Mutating an antibody Fv against a putative Bacteroidota endonuclease

The starting design was an antibody Fv set against a putative endonuclease from Bacteroidota, its heavy-chain (HC) and light-chain (LC) loops spanning strand and helix. Every binding outcome here was inferred from computed structures, and nothing was measured.

Target: MHTVYILFSEKLDRFYTGETTDLDKRIAFHMDSPANKFTAKAKDWKLFLQFQCECKPQALKIERHIKNMKSKTYIRNLLKYPEIIDKLKKEYPC

Starting design: VH: QVQLVQSGAEVKKPGASVKVSCKASGYTFTSYLMHWVRQAPGQGLEWMGYIIPSSGLTKYNEKFRGKATMTSDTSASTAYMELSSLRSDDTAVYYCARSRSVYSGMNYWGQGTTVTVSS VL: DIVMTQSPSTLSASVGDRVTITCKASQDVDSWLAWYQQKPGKAPKLLISDADIRGSGVPSRFSGSGSGTEFTLTISSLQPDDFATYFCQQAYSSPYTFGQGTKLEIK

A model of the two together, with the target as the first chain:
Amino acid sequence: MHTVYILFSEKLDRFYTGETTDLDKRIAFHMDSPANKFTAKAKDWKLFLQFQCECKPQALKIERHIKNMKSKTYIRNLLKYPEIIDKLKKEYPC
Amino acid sequence: QVQLVQSGAEVKKPGASVKVSCKASGYTFTSYLMHWVRQAPGQGLEWMGYIIPSSGLTKYNEKFRGKATMTSDTSASTAYMELSSLRSDDTAVYYCARSRSVYSGMNYWGQGTTVTVSS
Amino acid sequence: DIVMTQSPSTLSASVGDRVTITCKASQDVDSWLAWYQQKPGKAPKLLISDADIRGSGVPSRFSGSGSGTEFTLTISSLQPDDFATYFCQQAYSSPYTFGQGTKLEIK
């Protein structure tokens, strides 16, 4: 399964968006490894939102779209208004 | 329509275990979180933890770490919670509840499973 | 743990009244607060998510407001179906704690 996920750090007051096929392992990677330059800046990252995509191209395009918005308000709205995600999945079909 | 149907009431003796099930229907089981919430008789609500069925990732209220074990079976669209080493103060109604995120409210609830622990 | 304190603990009101229930968090929880309604013998029902977003099928007489440490649930014109216990819950930090509840009784 192709998952788009968003992490939040209270300490940094920042969101991180990623894509994975194994969310449990990916969350553990962000907590324990300095390899990702962005998430290594804090130890308090927690899952904000996740959703499944039907294929990898859809997941990657949606991930890129969310990153390119560069907007905490947009990310908060993804949680508040699930129809935004439904619209993105239709815009980026498999 | 979204529905969460829990297993029936249980009466147990101290020291026993119980496994409560929560069968989901009407939605994509792996796209949402499943929480467990308890309510002791005449008391308020207490969050126990959640599982993310798509990955098996769990988060527990530390009060229940070692007491509760949350699992899921995605092929059966069913979440489970096992309580071990039951004590009389584990007597409560146990609810499963679905949310879209840990930050959003639990928008669908099971009917509750009464677990009674008495000698 | 974040302590959620509701006031009042019990509220008596009549059909048609406007009622307000307050929920105070022991620390800043941003907008991550939910409100639930529970009737005796039934599961809770989500009313408000994200401090001010009505759940699906929730009547417009229910509204939520607030951020940070203080939140309110308002019922603009009380109906017979609204006599129940109301809980707030913070969803900011684990454990995701509930308030102690507010029982809304018919006067």
């Amino acid at each position: 399964m192709h998952t788009v996920y968003i992490l939040f750090s209270e300490k940094l007051d920042r969101f991180y968006t990623g894509e994975t096929t194994d969310l449990d392992k990916r969350i553990a990677f962000h907590m324990d490894s300095p390899a990702n330059k962005f998430t290594a800046k804090a130890k308090d990252w927690k899952l904000f939102l996740q959703f499944q995509c039907e294929c990898k191209p859809q997941a990657l395009k949606i991930e890129r779209h969310i990153k390119n918005m560069k907007s905490k308000t947009y990310i908060r709205n993804l949680l508040k208004y699930p129809e935004i995600i439904d619209k993105l999945k239709k815009e980026y079909p498999c | 329509q979204v529905q969460l149907v829990q297993s029936g009431a249980e009466v147990k003796k101290p020291g026993a275990s119980v496994k409560v099930s929560c069968k989901a229907s009407g939605y994509t089981f792996t796209s949402y979180l499943m929480h467990w919430v308890r309510q002791a008789p005449g008391q308020g609500l207490e969050w126990m933890g959640y599982i993310i069925p798509s990955s098996g990732l769990t988060k527990y209220n530390e009060k229940f770490r070692g007491k509760a074990t949350m699992t899921s079976d995605t092929s059966a669209s069913t979440a489970y919670m096992e309580l071990s080493s039951l004590r009389s103060d584990d007597t409560a109604v146990y609810y499963c509840a679905r949310s879209r995120s840990v930050y959003s409210g639990m928008n669908y609830w099971g009917q509750g499973t009464t677990v009674t622990v008495s000698s | 743990d974040i302590v959620m304190t509701q006031s009042p603990s019990t509220l008596s009101a009549s059909v048609g009244d406007r009622v307000t229930i307050t929920c105070k968090a022991s620390q800043d929880v941003d907008s991550w607060l939910a409100w639930y309604q529970q009737k005796p013998g039934k599961a809770p029902k989500l009313l408000i998510s994200d401090a001010d977003i009505r759940g699906s099928g929730v009547p417009s007489r229910f509204s939520g407001s607030g951020s940070g440490t203080e939140f309110t649930l308002t019922i603009s014109s009380l109906q017979p179906d609204d006599f129940a216990t109301y809980f707030c819950q913070q969803a900011y930090s684990s454990p995701y704690t509930f308030g102690q509840g507010t029982k809304l009784e018919i006067k």

Numbering is sequential along each chain, and residues without an HC or LC label are the target's. In CDR-H3, HC R100, HC S101, HC Y103 and HC S104 lay across the patch around F48 and L79, while CDR-H2 rested on L23, D24 and I27. LC W32 shared the F48 patch, and other LC residues reached E10, R76, K80 and Y81. Each mutant was made from, and compared with, the incumbent, the best design so far.

The first mutant combined HC R to V at position 100 with LC D to W at position 30. HC R100 had hydrogen-bonded to the L78 and L79 backbone and lain against L79 and P82; LC D30 had a salt bridge to R76. For predicted binding, the pair was far inferior to the incumbent. No reliable pose emerged, plausibly because neither replacement could make those polar bonds.

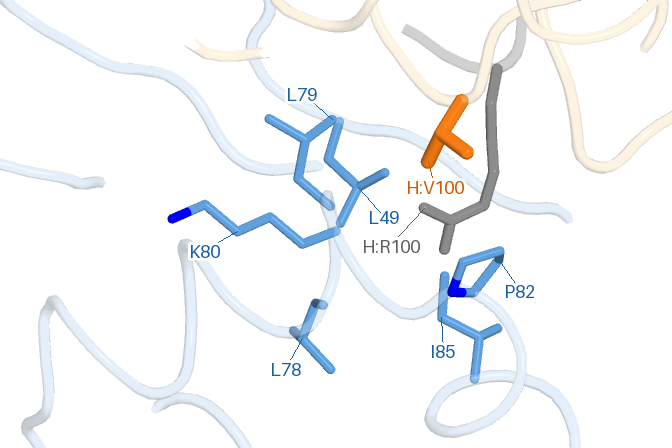
HC R to V at position 100 near L78, L79 and P82, with the old side chain gray, the new one orange and target residues blue. Dashes in these pictures mark polar contacts in a single prediction; the description keeps to bonds found in a majority of the models.

Next came HC S to K at position 104 and LC Y to F at position 92. The serine had touched L79; the tyrosine had touched E10 and bonded through its backbone to K46. There was reason to expect much weaker binding. The placement was uncertain, but a long, charged lysine may fit poorly beside L79.

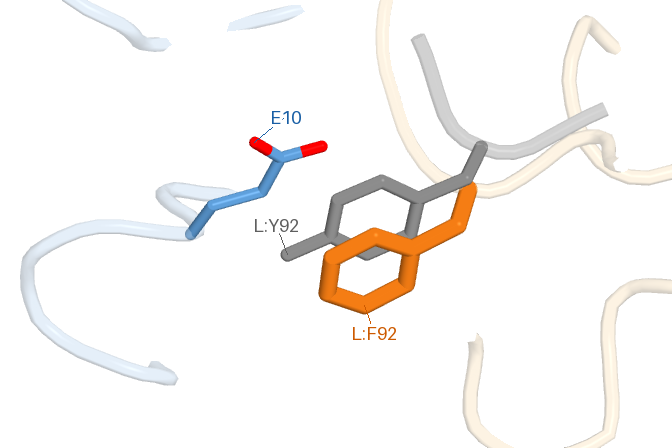
LC Y to F at position 92, beside E10.

HC S to F at positions 101 and 104 replaced serines touching L79, the former also hydrogen-bonded to the F48 backbone. This mutant was predicted to underperform the incumbent badly. It found no convincing fit, suggesting too little room for the rings.

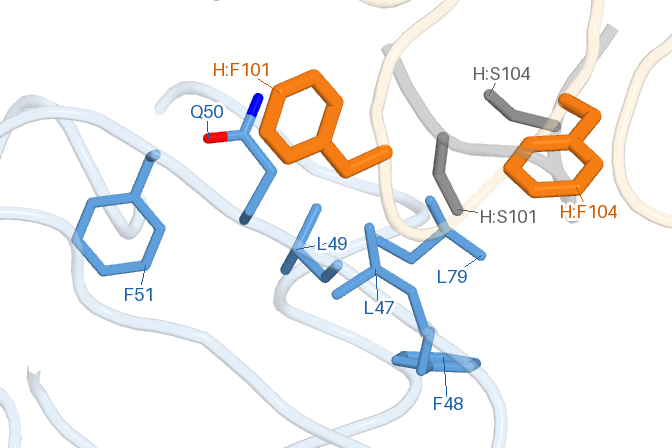
HC S to F at positions 101 and 104, overlaid on the earlier pose near F48 and L79.

HC R to V at position 100 returned with LC D to S at position 30, again replacing the partners of the L78–L79 backbone and R76. In modelled binding, this was inferior to the incumbent, with no dependable pose. The loss was smaller than in the first mutant, so serine seemed less disruptive than bulky tryptophan at LC 30.

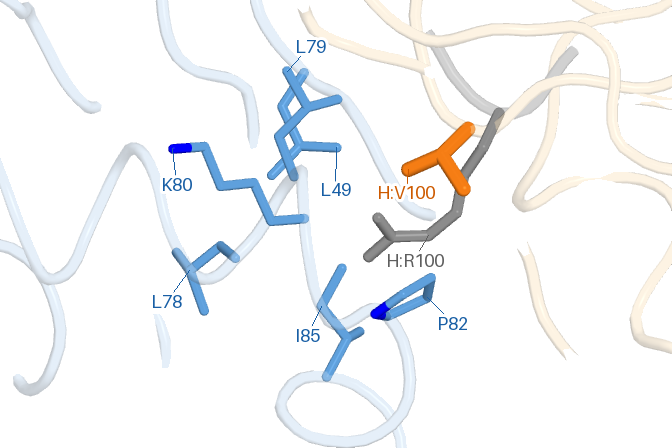
HC R to V at position 100, near L49, L78 and L79.

HC S to T at position 31, where serine had grazed Q50 and Q52, accompanied HC R to M at position 100, the contact to L78, L79 and P82. Binding was expected to be weaker. The pose was unresolved; methionine keeps much of arginine's reach, but its side chain cannot donate hydrogen bonds, which may have mattered.

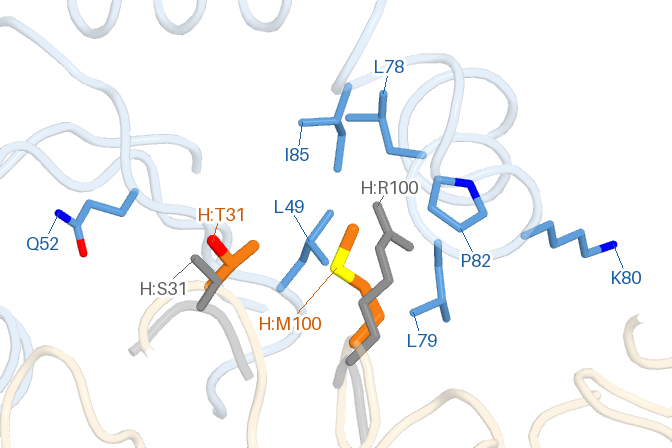
HC R to M at position 100 and S to T at position 31, with Q52, L78 and L79.

HC S to V at position 54 was paired with LC I to T at position 53. The serine had brushed M1, Q50 and Q52, and the isoleucine had rested on K80 and Y81. In the predictions this mutant performed like the incumbent, which was retained. HC V54 settled against M1, LC T53 only skimmed K80, and LC D50 gained a salt bridge to K80, so gains and losses perhaps cancelled.

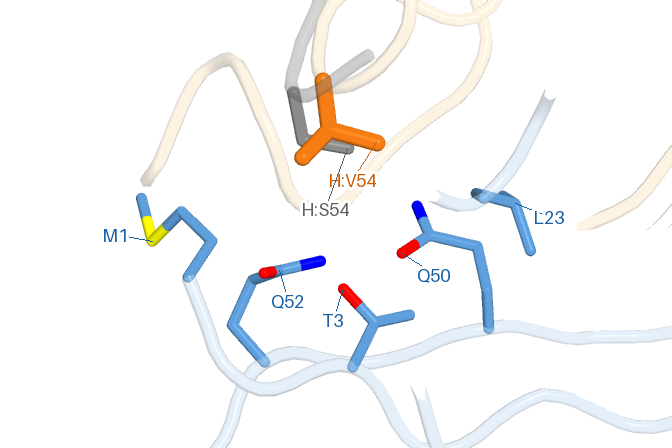
HC S to V at position 54, near M1, Q50 and Q52.

HC R to I at position 100 and LC D to E at position 50 changed the residues meeting the L78–L79 backbone and K80, respectively. Computed binding was inferior to the incumbent's. No trustworthy pose resulted, and the missing arginine hydrogen bonds were again a likely contributor.

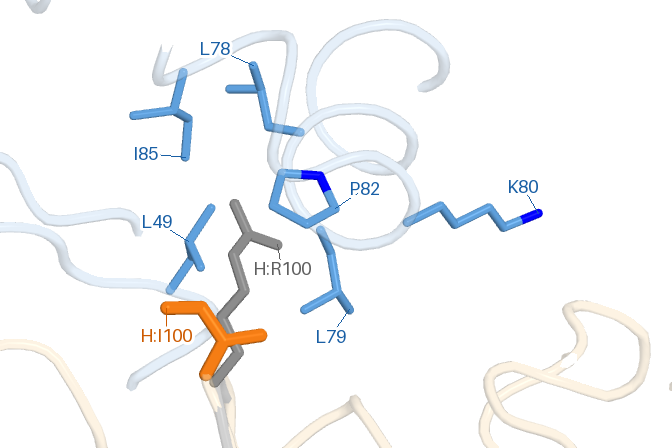
HC R to I at position 100, overlaid on the earlier pose near L78, L79 and P82.

HC S to E at position 101 came with HC Y to M at position 103. The serine had bonded to the F48 backbone, and the tyrosine had leaned on K46 and F48. The prediction pointed to much weaker binding. The complex was poorly defined; burying a charge or losing the ring could each have been costly.

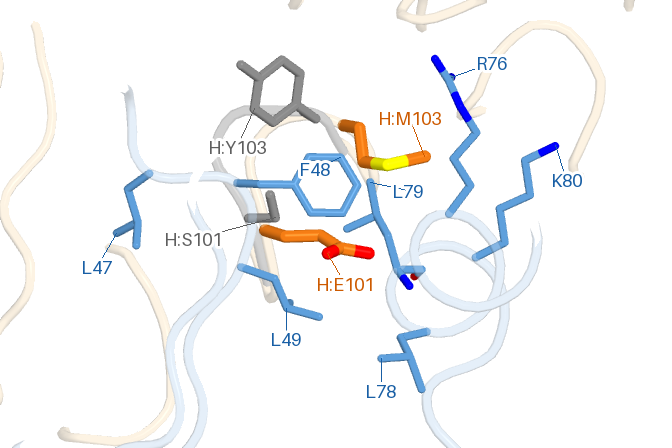
HC Y to M at position 103 and S to E at position 101, overlaid on the earlier pose near F48 and L79.

HC S to T at position 55 and HC R to Y at position 100 altered the contacts with L23 and D24 and with L78, L79 and P82, respectively. The mutant underperformed the incumbent in the modelling. It had no settled pose, and a rigid tyrosine probably could not reproduce arginine's bonding geometry.

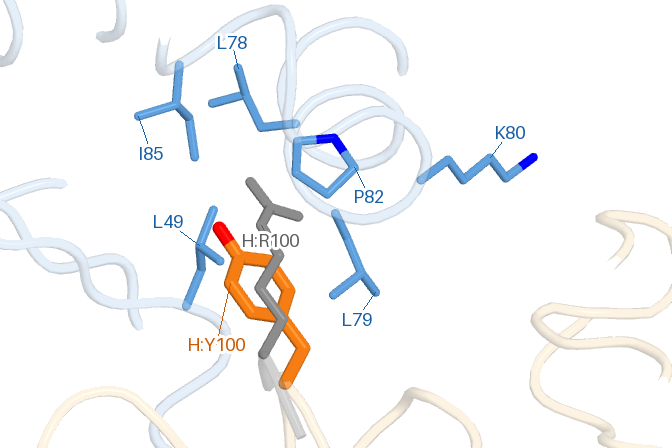
HC R to Y at position 100, near L78, L79 and P82.

HC Y to R at position 103 and LC D to I at position 30 replaced the ring on K46 and F48 and the acid paired with R76. Predicted binding was far inferior to the incumbent's. With no reliable pose to inspect, repulsion from K46 and the lost salt bridge were both candidate causes.

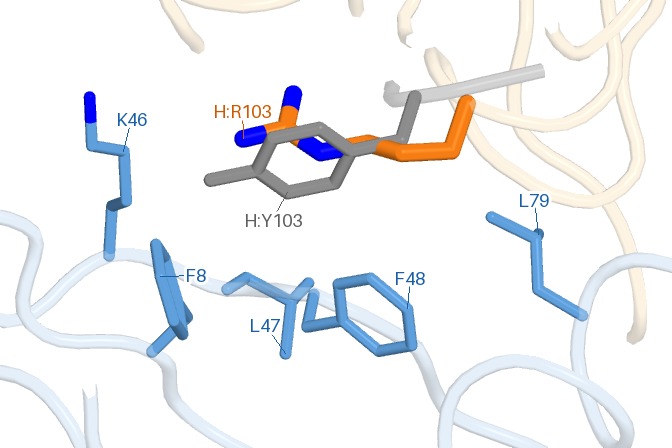
HC Y to R at position 103, overlaid on the earlier pose near F8, K46 and F48.

HC R to L at position 100 and HC S to F at position 104 both changed residues lying against L79. There were grounds to expect much weaker binding. The Fv could not be placed with confidence, suggesting that hydrophobic bulk was no substitute for hydrogen bonds and a close fit.

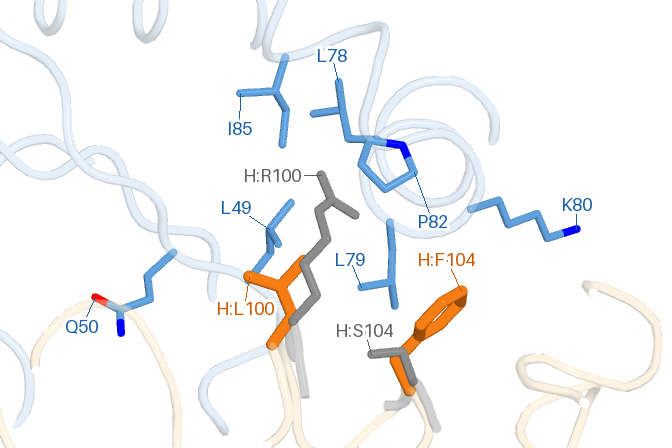
HC R to L at position 100 and S to F at position 104, near L49, L79 and P82.

HC S to L at position 54 replaced the light contact with M1, Q50 and Q52, and HC R to K at position 100 the donor to L78 and L79. The mutant was predicted to perform like the incumbent and was not kept. HC L54 met L23, while HC K100 still touched L79 and bonded to its backbone. HC Y103 gained contact with F8 and a hydrogen bond to E10, but HC L57 left I27, LC W32 left L79, and LC Y92 lost its bond to K46. Lysine, another long, cationic donor, apparently did part of arginine's job.

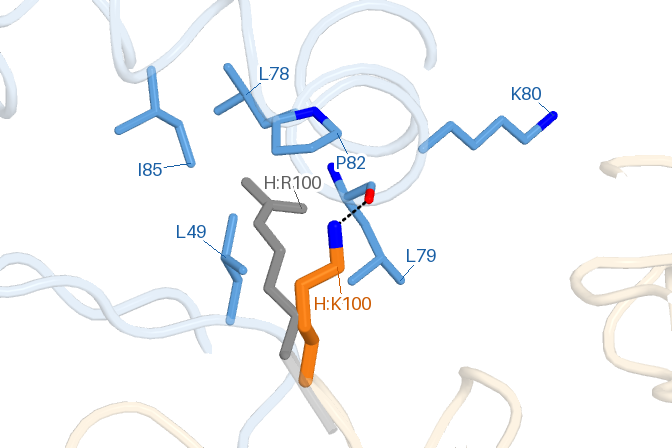
HC R to K at position 100, near L78, L79 and P82.

HC R to P at position 100, facing L78 and L79, was joined by LC W to F at position 32, where tryptophan had covered F48, R76 and L79. Modelled binding was far inferior to the incumbent's, and the pose was indeterminate. Proline donates no hydrogen bond and might distort the loop, while phenylalanine offers less surface.

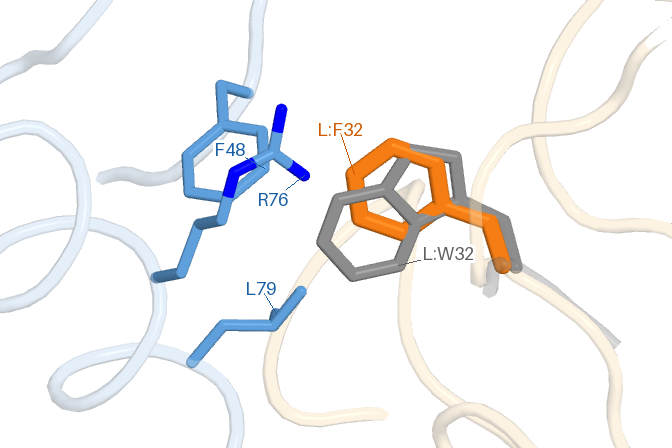
LC W to F at position 32, with F48, R76 and L79.

HC S to R at position 104 and LC S to I at position 31 replaced a serine against L79 and another just reaching R76. Much weaker binding was expected. No clear pose formed, as with lysine or phenylalanine at HC 104, consistent with a cramped site.

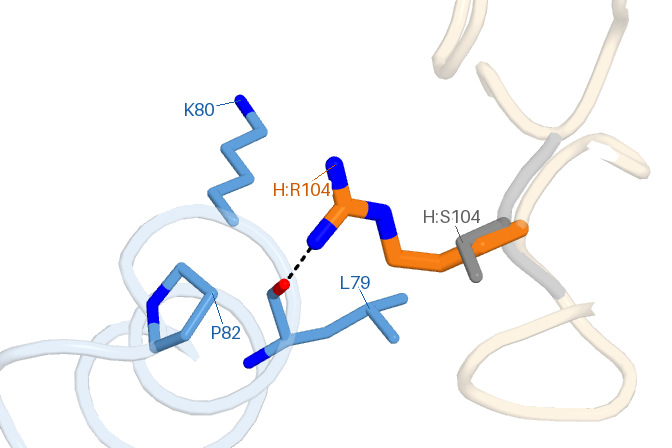
HC S to R at position 104, near L79, K80 and P82.

HC V to I at position 102 came with LC Y to R at position 92. The valine had grazed L47; the tyrosine had touched E10 and bonded through its backbone to K46. This mutant far outperformed the incumbent in the predictions and replaced it. HC I102 lay against K46, and LC R92 formed a salt bridge with E10. HC R100 gained L49 and HC Y103 gained F8, though HC S101 left L79. Charge pairing and fuller packing probably helped, but their shares could not be separated.

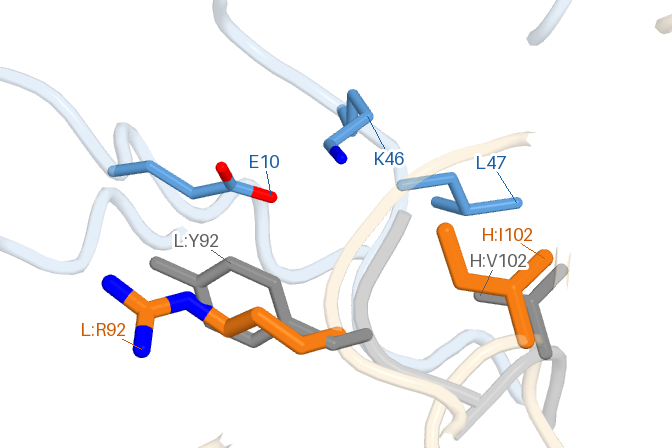
LC Y to R at position 92 and HC V to I at position 102, with E10, K46 and L47.

On that background came HC T to L at position 28 and HC L to V at position 33. The threonine had brushed Q52, and the original leucine had no persistent contact. Predicted binding was superior to the incumbent's, and both mutations were carried forward. Neither new residue steadily touched the target, so their contacts did not explain the gain. Elsewhere, HC S101 regained L79, LC R92 reached F8, and LC D52 formed a salt bridge with K80.

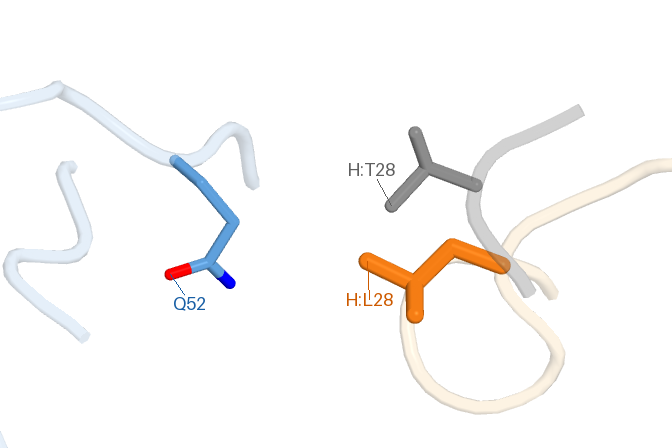
HC T to L at position 28, with Q52.

LC D to E at position 52 and LC Y to S at position 96 changed the acid paired with K80 and a tyrosine hydrogen-bonded to E10. There was reason to expect stronger binding, and the mutant became the incumbent. LC E52 kept the K80 bridge, LC S96 made no lasting contact, and the salt bridge from LC R92 to E10 appeared afresh. Glutamate may have reached K80 more comfortably, or serine may have left the arginine more room.

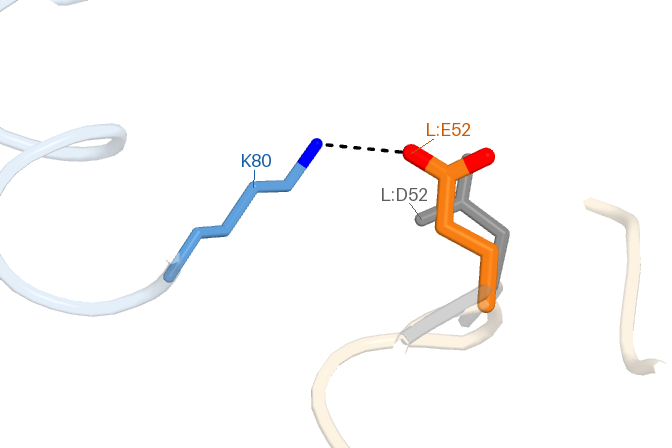
LC D to E at position 52, beside K80.

That mutant was the best overall, with a confidently modelled interface and far better predicted binding than the start. It carried HC L28, HC V33, HC I102, LC E52, LC R92 and LC S96.

Final design: VH: QVQLVQSGAEVKKPGASVKVSCKASGYLFTSYVMHWVRQAPGQGLEWMGYIIPSSGLTKYNEKFRGKATMTSDTSASTAYMELSSLRSDDTAVYYCARSRSIYSGMNYWGQGTTVTVSS VL: DIVMTQSPSTLSASVGDRVTITCKASQDVDSWLAWYQQKPGKAPKLLISDAEIRGSGVPSRFSGSGSGTEFTLTISSLQPDDFATYFCQQARSSPSTFGQGTKLEIK

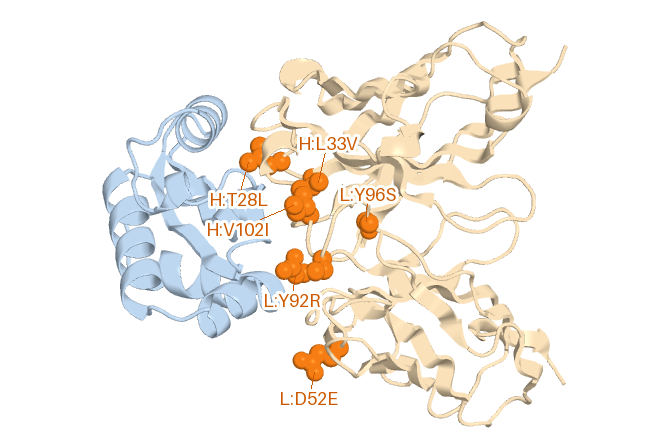
The final complex, with the target pale blue, the binder pale orange and side chains that differ from the start as orange spheres.

The predictions favored a binder that covered the hydrophobic patch at F8, F48 and L79 while hydrogen-bonding to the nearby backbone. That meant a long, cationic donor at HC 100, small serines at HC 101 and HC 104, and large aromatics at HC 103 and LC 32. Around this core they favored isoleucine at HC 102 against K46, and complementary charges: acids at LC 30 and LC 52 for R76 and K80, and arginine at LC 92 for E10. Because mutations came in pairs, these single-position preferences remain inferences. The changes to avoid, by these predictions, were uncharged residues at HC 100, bulk at HC 101 or HC 104, and giving up the core aromatics or the acid facing R76.